The binder covers a mixed surface on TusB, a sulfurtransferase complex subunit from Dictyoglomus. Helices of this target present hydrophobic side chains bordered by acidic ones, and its C-terminal strand offers a backbone edge for hydrogen bonding.

Target sequence: MALIVIKKSPVENISKRMWEITKPGDVIILVQDGIFWAINEKSKEYLKDGVSVYTLKEDLEARGYREEDSIYSCIDYNGWVELIEKNELIIS

The binder is a 66-residue miniprotein that meets this surface with an N-terminal loop and two helices.

Starting design: QSFHVSSKSEMLREVRREPKAALKSAGGESGRKYRRTISRLERLLARIARAARRSRRSSSSDDDHQ

Predicted complex (target, then binder):
């Protein structure tokens, strides 16, 4: 239903709240420091059933991680554009 | 404090601004893929802008023709 763009790491309260507002059918994309959610197994405690999560590969690699370090599926810039096209409601 | 609701055009412009210097100058498949992505992004922005113009014309006046 909505595309949730998470830019801040798990240490930020606003970032935790963005996870908490998600509903079934929503899609999370982790960009910038949001990729730190993807290398921390405790992030699964925030993930609701029916929510899809993607990690932006370019931001993950820019911070020194490899795709296999991400516990969520990785997408590139093209994939981010596709998500934007598919979702009328975008929250960031 | 509050979440921001972004328009598609606002978010697409944010994607365009992301640092991609290495990809911009890349040759081969990486460069072609990047250029295709930017082309798609530009077409989406243009489509959104056209739809917004149609909406404004419909509510005020219907005097433009293709």
């Amino acid at each position: 239903m909505a595309l949730i763009v998470i830019k801040k790491s798990p240490v930020e309260n606003i970032s935790k709240r963005m996870w908490e507002i998600t509903k079934p059918g929503d899609v999370i994309i982790l960009v910038q420091d949001g990729i730190f959610w993807a290398i921390n197994e405790k992030s699964k405690e925030y993930l609701k059933d029916g929510v899809s999560v993607y990690t932006l590969k370019e931001d993950l690699e820019a911070r020194g991680y490899r795709e296999e370090d991400s516990i969520y599926s990785c997408i590139d810039y093209n994939g981010w554009v596709e998500l934007i096209e598919k979702n009328e409601l975008i929250i960031s | 404090q509050s979440f921001h609701v972004s328009s598609k055009s606002e978010m697409l412009r944010e994607v365009r601004r992301e640092p991609k210097a290495a990809l911009k100058s890349a040759g081969g498949e990486s460069g072609r893929k990047y250029r295709r992505t930017i082309s798609r992004l530009e077409r989406l922005l243009a489509r959104i802008a056209r739809a917004a113009r149609r909406s404004r014309r419909s509510s005020s006046s219907d005097d433009d023709h293709q």

All structures and binding effects described here are computed predictions, not experimental observations. Each variant is made from the incumbent, the best design so far, and compared with it.

The first variant combines K8M and K20L in the binder's first helix. Lys8 lies against target Ile84, forms a salt bridge with Glu88 and hydrogen-bonds to the backbone of Glu85, while Lys20 rests on target Tyr77. The predicted effect is negative, and no reliable bound arrangement emerges. Losing the polar contacts of Lys8 may matter, but the two mutations cannot be separated.

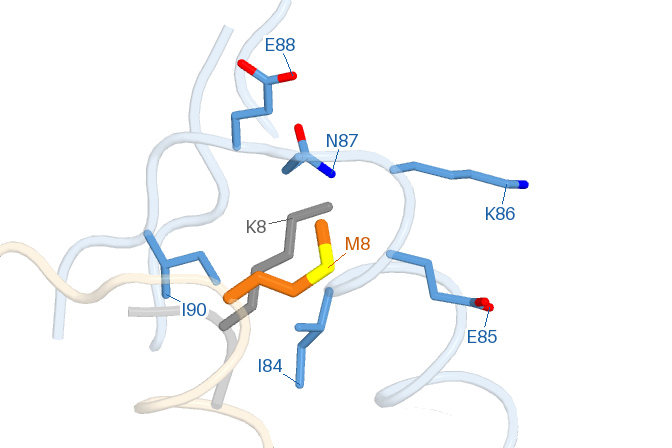
K8M is shown near target Ile84, Glu85 and Glu88, with the old side chain gray, the new one orange and target residues blue. Throughout, dashed lines are the polar contacts of just the one model drawn; the description keeps to bonds found in a majority of the models.

L12R changes a first-helix leucine that sits against target Val81 and Ile84. The modelled interaction gets much weaker, and the binder's placement becomes uncertain. A charged side chain probably suits this hydrophobic patch poorly, since it must shed water to approach it.

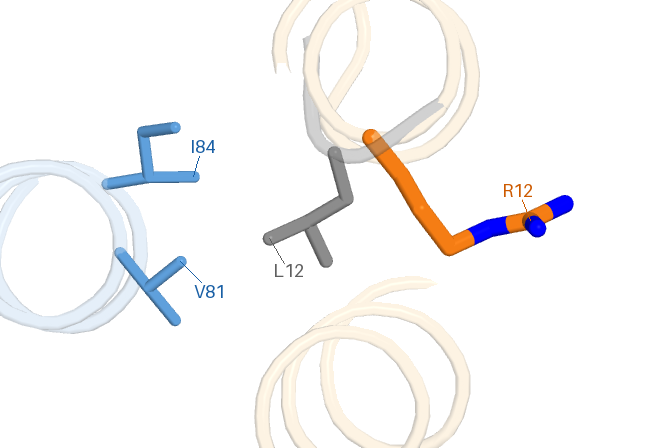
L12R is shown beside target Val81 and Ile84.

E18Q and R40I alter one residue in each helix. Binder Glu18 touches target Tyr77 and lies near the like-charged Asp59; binder Arg40 covers target Val81 and forms salt bridges with Glu82 and Glu85. Together they have a negative predicted effect. The lost salt bridges are a possible cause, though there is no dependable structure to confirm it.

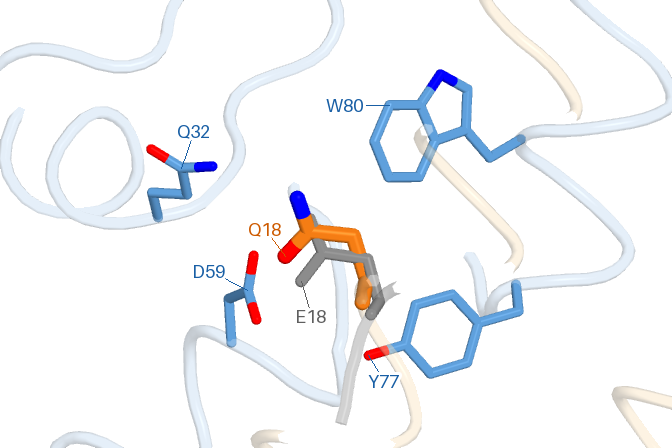
E18Q appears among target Gln32, Asp59, Tyr77 and Trp80.

F3Y comes paired with D64Q. In the binder's loop, Phe3 nestles among target Ile14, Arg17, Met18, Ile21 and Ile91, whereas Asp64, in the binder's tail, has no lasting partner. The modelled interaction is essentially unchanged, so the incumbent stays. Tyr3 keeps those neighbours except Arg17, and binder His4 gains a hydrogen bond to the backbone of target Ser92. The pocket seems to accept either aromatic ring.

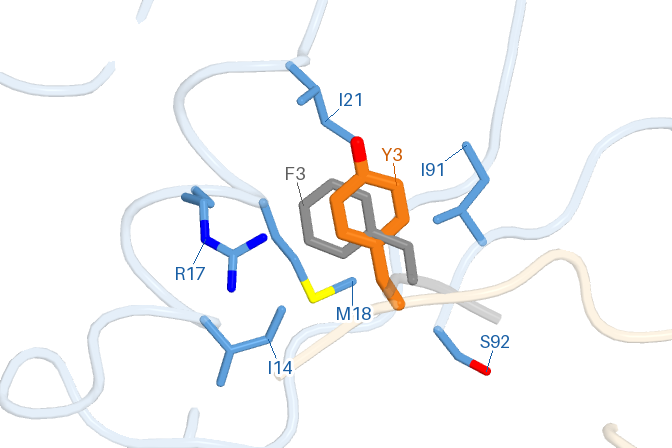
F3Y is drawn with target Ile14, Arg17, Met18, Ile21 and Ile91.

F3V changes the same pocket residue, and the accompanying E14D changes a first-helix glutamate that pairs with target Lys7. Here the modelled interaction weakens, with no trustworthy placement to inspect. Both side chains get shorter, so valine may underfill the pocket, aspartate may fall short of the lysine, or both.

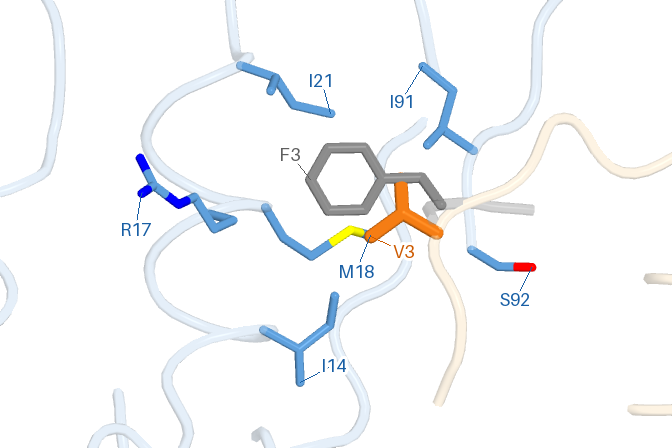
F3V is shown with target Ile14, Met18, Ile21 and Ile91.

A51R replaces a second-helix alanine that makes no consistent contact with the target. The predicted effect is neutral. Arginine finds no partner either, presumably because the position lies outside the interface.

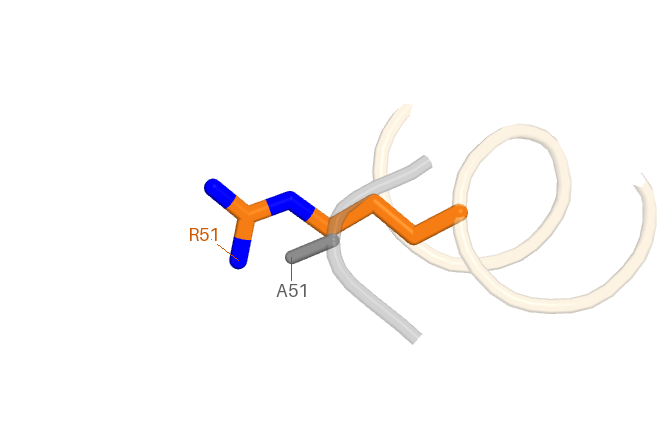
A51R is shown with no target residue near enough to draw.

S7V and M11I come together. Ser7, in the binder's loop, only grazes target Ile90, while Met11 reaches from the first helix to target Val5, Trp80, Ile84 and Ile90. The predicted effect is strongly negative, and the bound geometry is unresolved. Isoleucine branches close to the backbone and may fit poorly where flexible methionine sits, although either mutation could contribute.

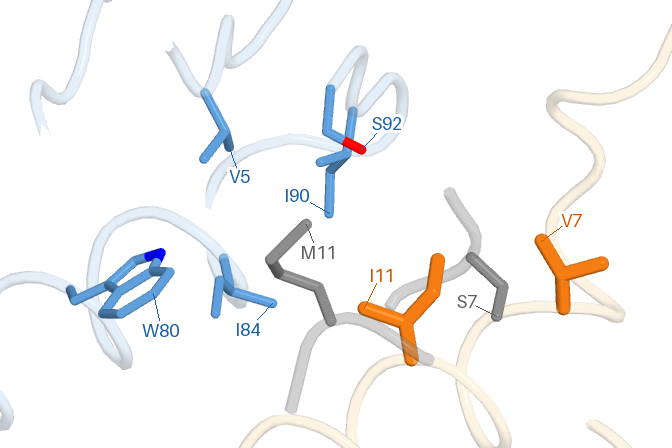
M11I and S7V are overlaid on the earlier design's pose, near target Val5, Trp80, Ile84 and Ile90.

R40H replaces the binder arginine that touches target Val81 and pairs with Glu82 and Glu85. The modelled interaction holds about level. His40 merely brushes target Asn78 and Val81, so these salt bridges appear dispensable, and their loss alone is unlikely to explain the earlier result for E18Q with R40I.

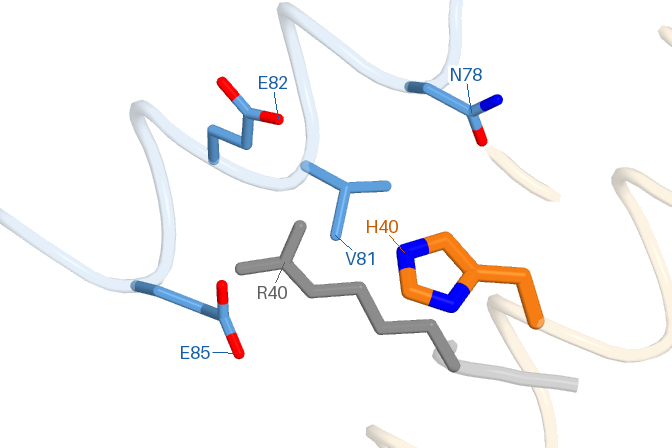
R40H appears beside target Asn78, Val81, Glu82 and Glu85.

L23M alters a first-helix leucine that leans on target Tyr77. Predicted binding hardly changes. Met23 has no persistent target contact, which suggests that the leucine's contribution is small.

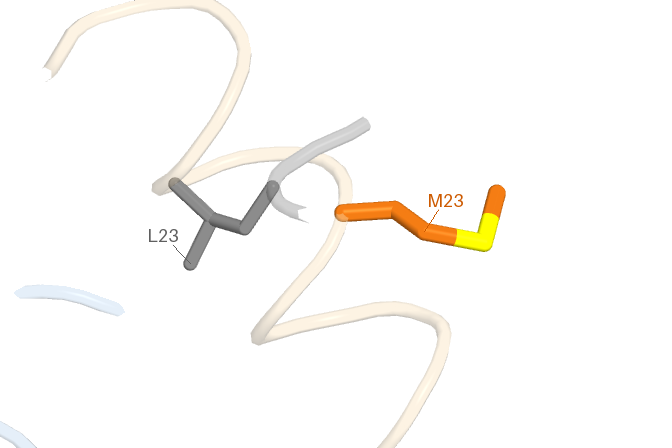
L23M is shown with the old binder overlaid on the new pose and no target residue within drawing range.

F3Y is now paired with A22S. Binder Phe3 occupies the pocket around target Met18 and Ile21, and Ala22, in the first helix, has no regular target contact. The predicted effect is positive, and this variant becomes the incumbent, carrying both mutations forward. Tyr3 and His4 behave as in the earlier F3Y variant, while Ser22 finds no stable partner. The contacts do not explain why this pair fares better.

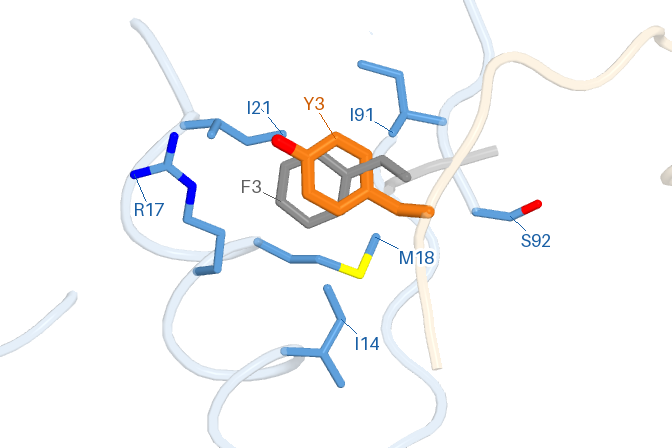
F3Y is drawn among target Ile14, Met18, Ile21, Ile91 and Ser92.

M11I alone changes the binder methionine lodged among target Val5, Trp80, Ile84 and Ile90. The modelled interaction gets weaker. Ile11 retains Ile84 and Ile90 but misses Val5 and Trp80; binder Lys8 also stops packing against Ile84, and contacts around target Tyr77 rearrange. Methionine's reach is probably what this site needs, consistent with the earlier variant containing M11I.

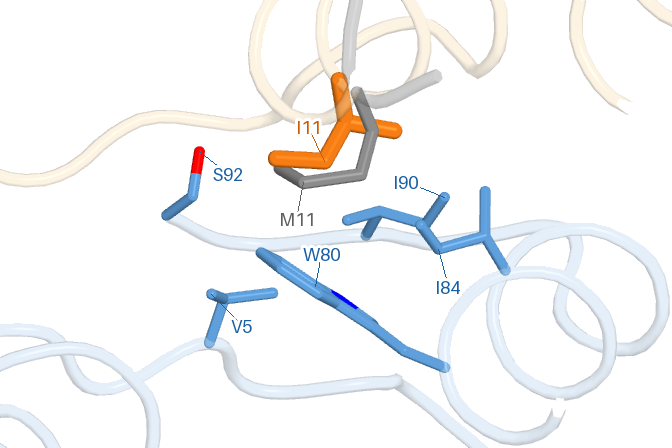
M11I is shown with target Val5, Trp80, Ile84 and Ile90.

S6K changes a loop serine that lies against target Ile90, pairs with its backbone and hydrogen-bonds to Ser92. The predicted effect is negligible, and the incumbent stands. Lys6 keeps the backbone bond and touches Ser92, but sits near the positive target Lys7, and some contacts elsewhere lapse. The preserved backbone pairing may account for the tolerance.

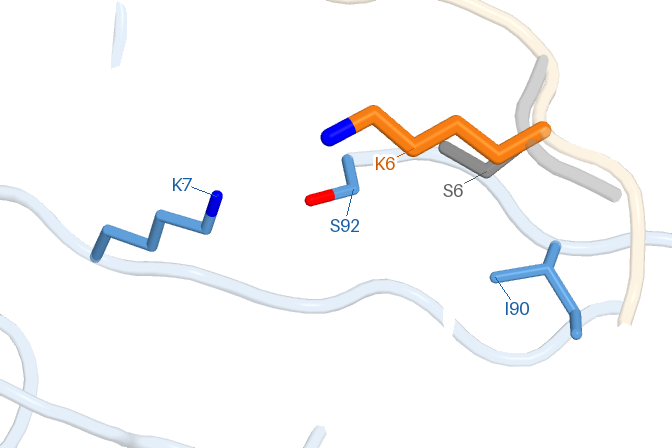
S6K appears next to target Lys7, Ile90 and Ser92.

E18A replaces the first-helix glutamate that, in the incumbent, hydrogen-bonds to target Gln32, touches Tyr77 and lies close to Asp59. The modelled interaction gets stronger, and the mutation is kept. Ala18 still touches Tyr77, and relief of charge repulsion plausibly outweighs the lost hydrogen bond. E18Q also removes that charge, but R40I may have masked any benefit.

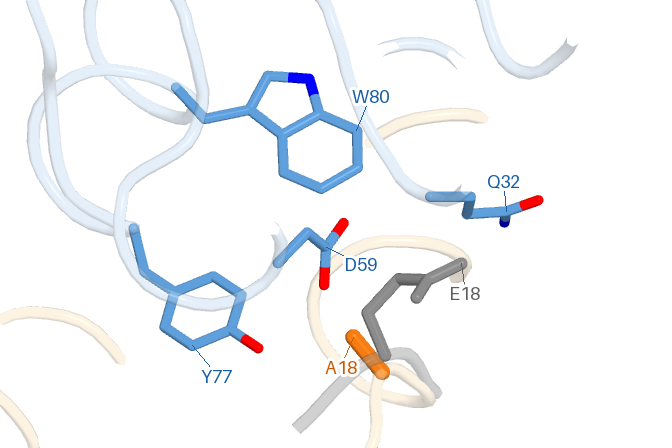
E18A is drawn with target Gln32, Asp59, Tyr77 and Trp80.

K20V changes the first-helix lysine resting on target Tyr77. Its predicted effect is negative. Val20 scarcely reaches the ring, although binder Arg40 gains a hydrogen bond to target Asn78. Valine's shortness and modest helix propensity are both possible causes.

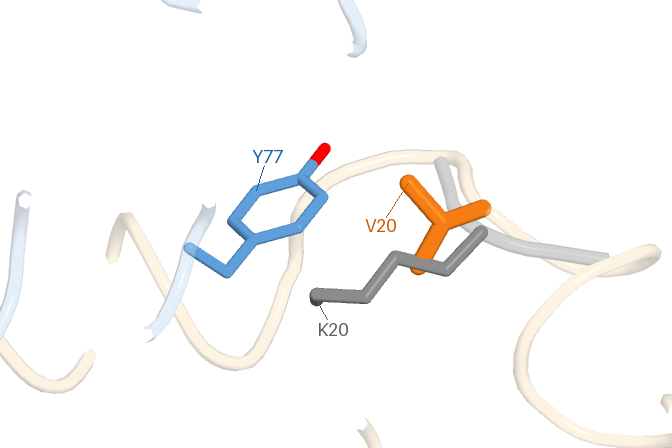
K20V is shown beside target Tyr77.

P19T replaces a first-helix proline whose backbone hydrogen-bonds to target Tyr77. The modelled interaction becomes much stronger, making this variant the incumbent. Binder Thr19 and Val15 now lie against Tyr77, while Ser22 and the backbone of Ala18 hydrogen-bond to it. Binder Lys20 and Leu23 leave the ring, and Thr37 leaves target Asn78. Removing proline's backbone constraint may let the helix settle differently around the tyrosine.

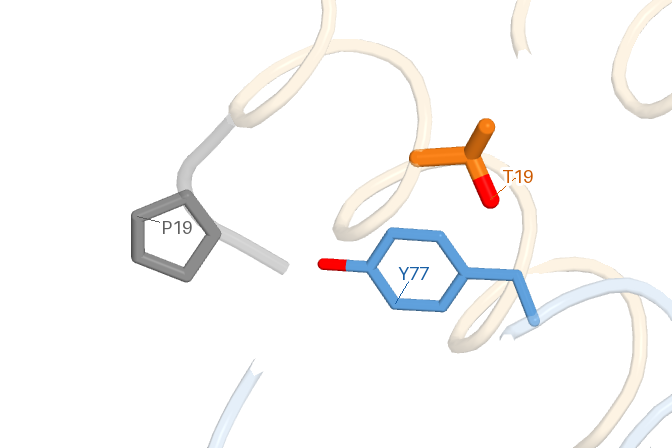
P19T is shown at target Tyr77, with the old binder overlaid on the new pose.

S2A alters a loop serine that only skims target Ile14. There is no appreciable predicted effect, so the mutation is not kept. Ala2 makes the same glancing contact, probably too peripheral to matter.

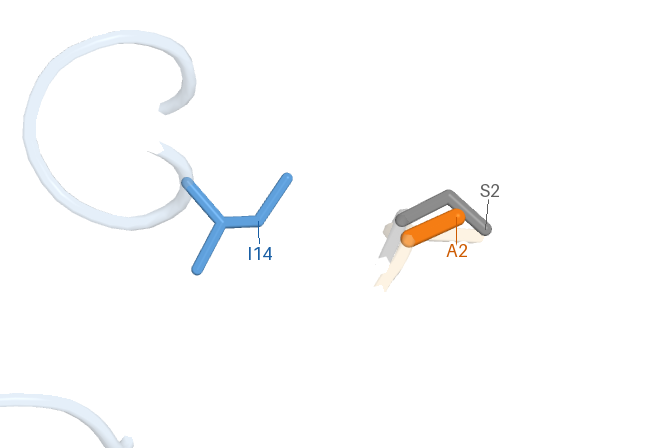
S2A appears near target Ile14.

The best design overall carries F3Y, E18A, P19T and A22S. Its modelled interaction is much stronger than that of the starting design, and its interface is predicted with confidence.

Final design: QSYHVSSKSEMLREVRRATKASLKSAGGESGRKYRRTISRLERLLARIARAARRSRRSSSSDDDHQ

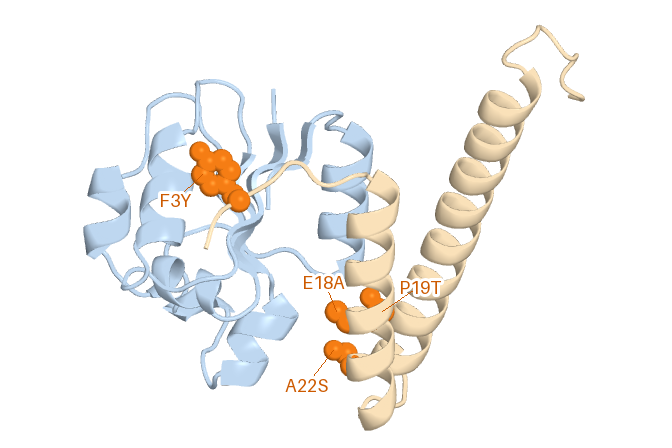
The whole final complex has the target in pale blue and the binder in pale orange, with side chains that differ from the start as orange spheres.

The predictions favor a binder that covers this target's hydrophobic patches and pairs with its C-terminal backbone. In the binder's loop, that means an aromatic ring at position 3 and backbone hydrogen bonds from positions 4 and 6. In the first helix, it means a long, flexible methionine at 11 and nonpolar side chains at 12 and 15. Around target Tyr77, the favored combination is small and uncharged: alanine at 18, threonine at 19 and serine at 22. Binder Lys8, Glu14, Lys33, Arg40 and Arg47 supply complementary charges, though position 40 tolerates histidine.

The predictions argue against arginine at binder position 12, isoleucine at 11, valine at 20, proline at 19 and an acidic side chain at 18, beside target Asp59. On less direct evidence from paired mutations, they also discourage shortening the side chains at 3 and 14 or removing the charge at 8.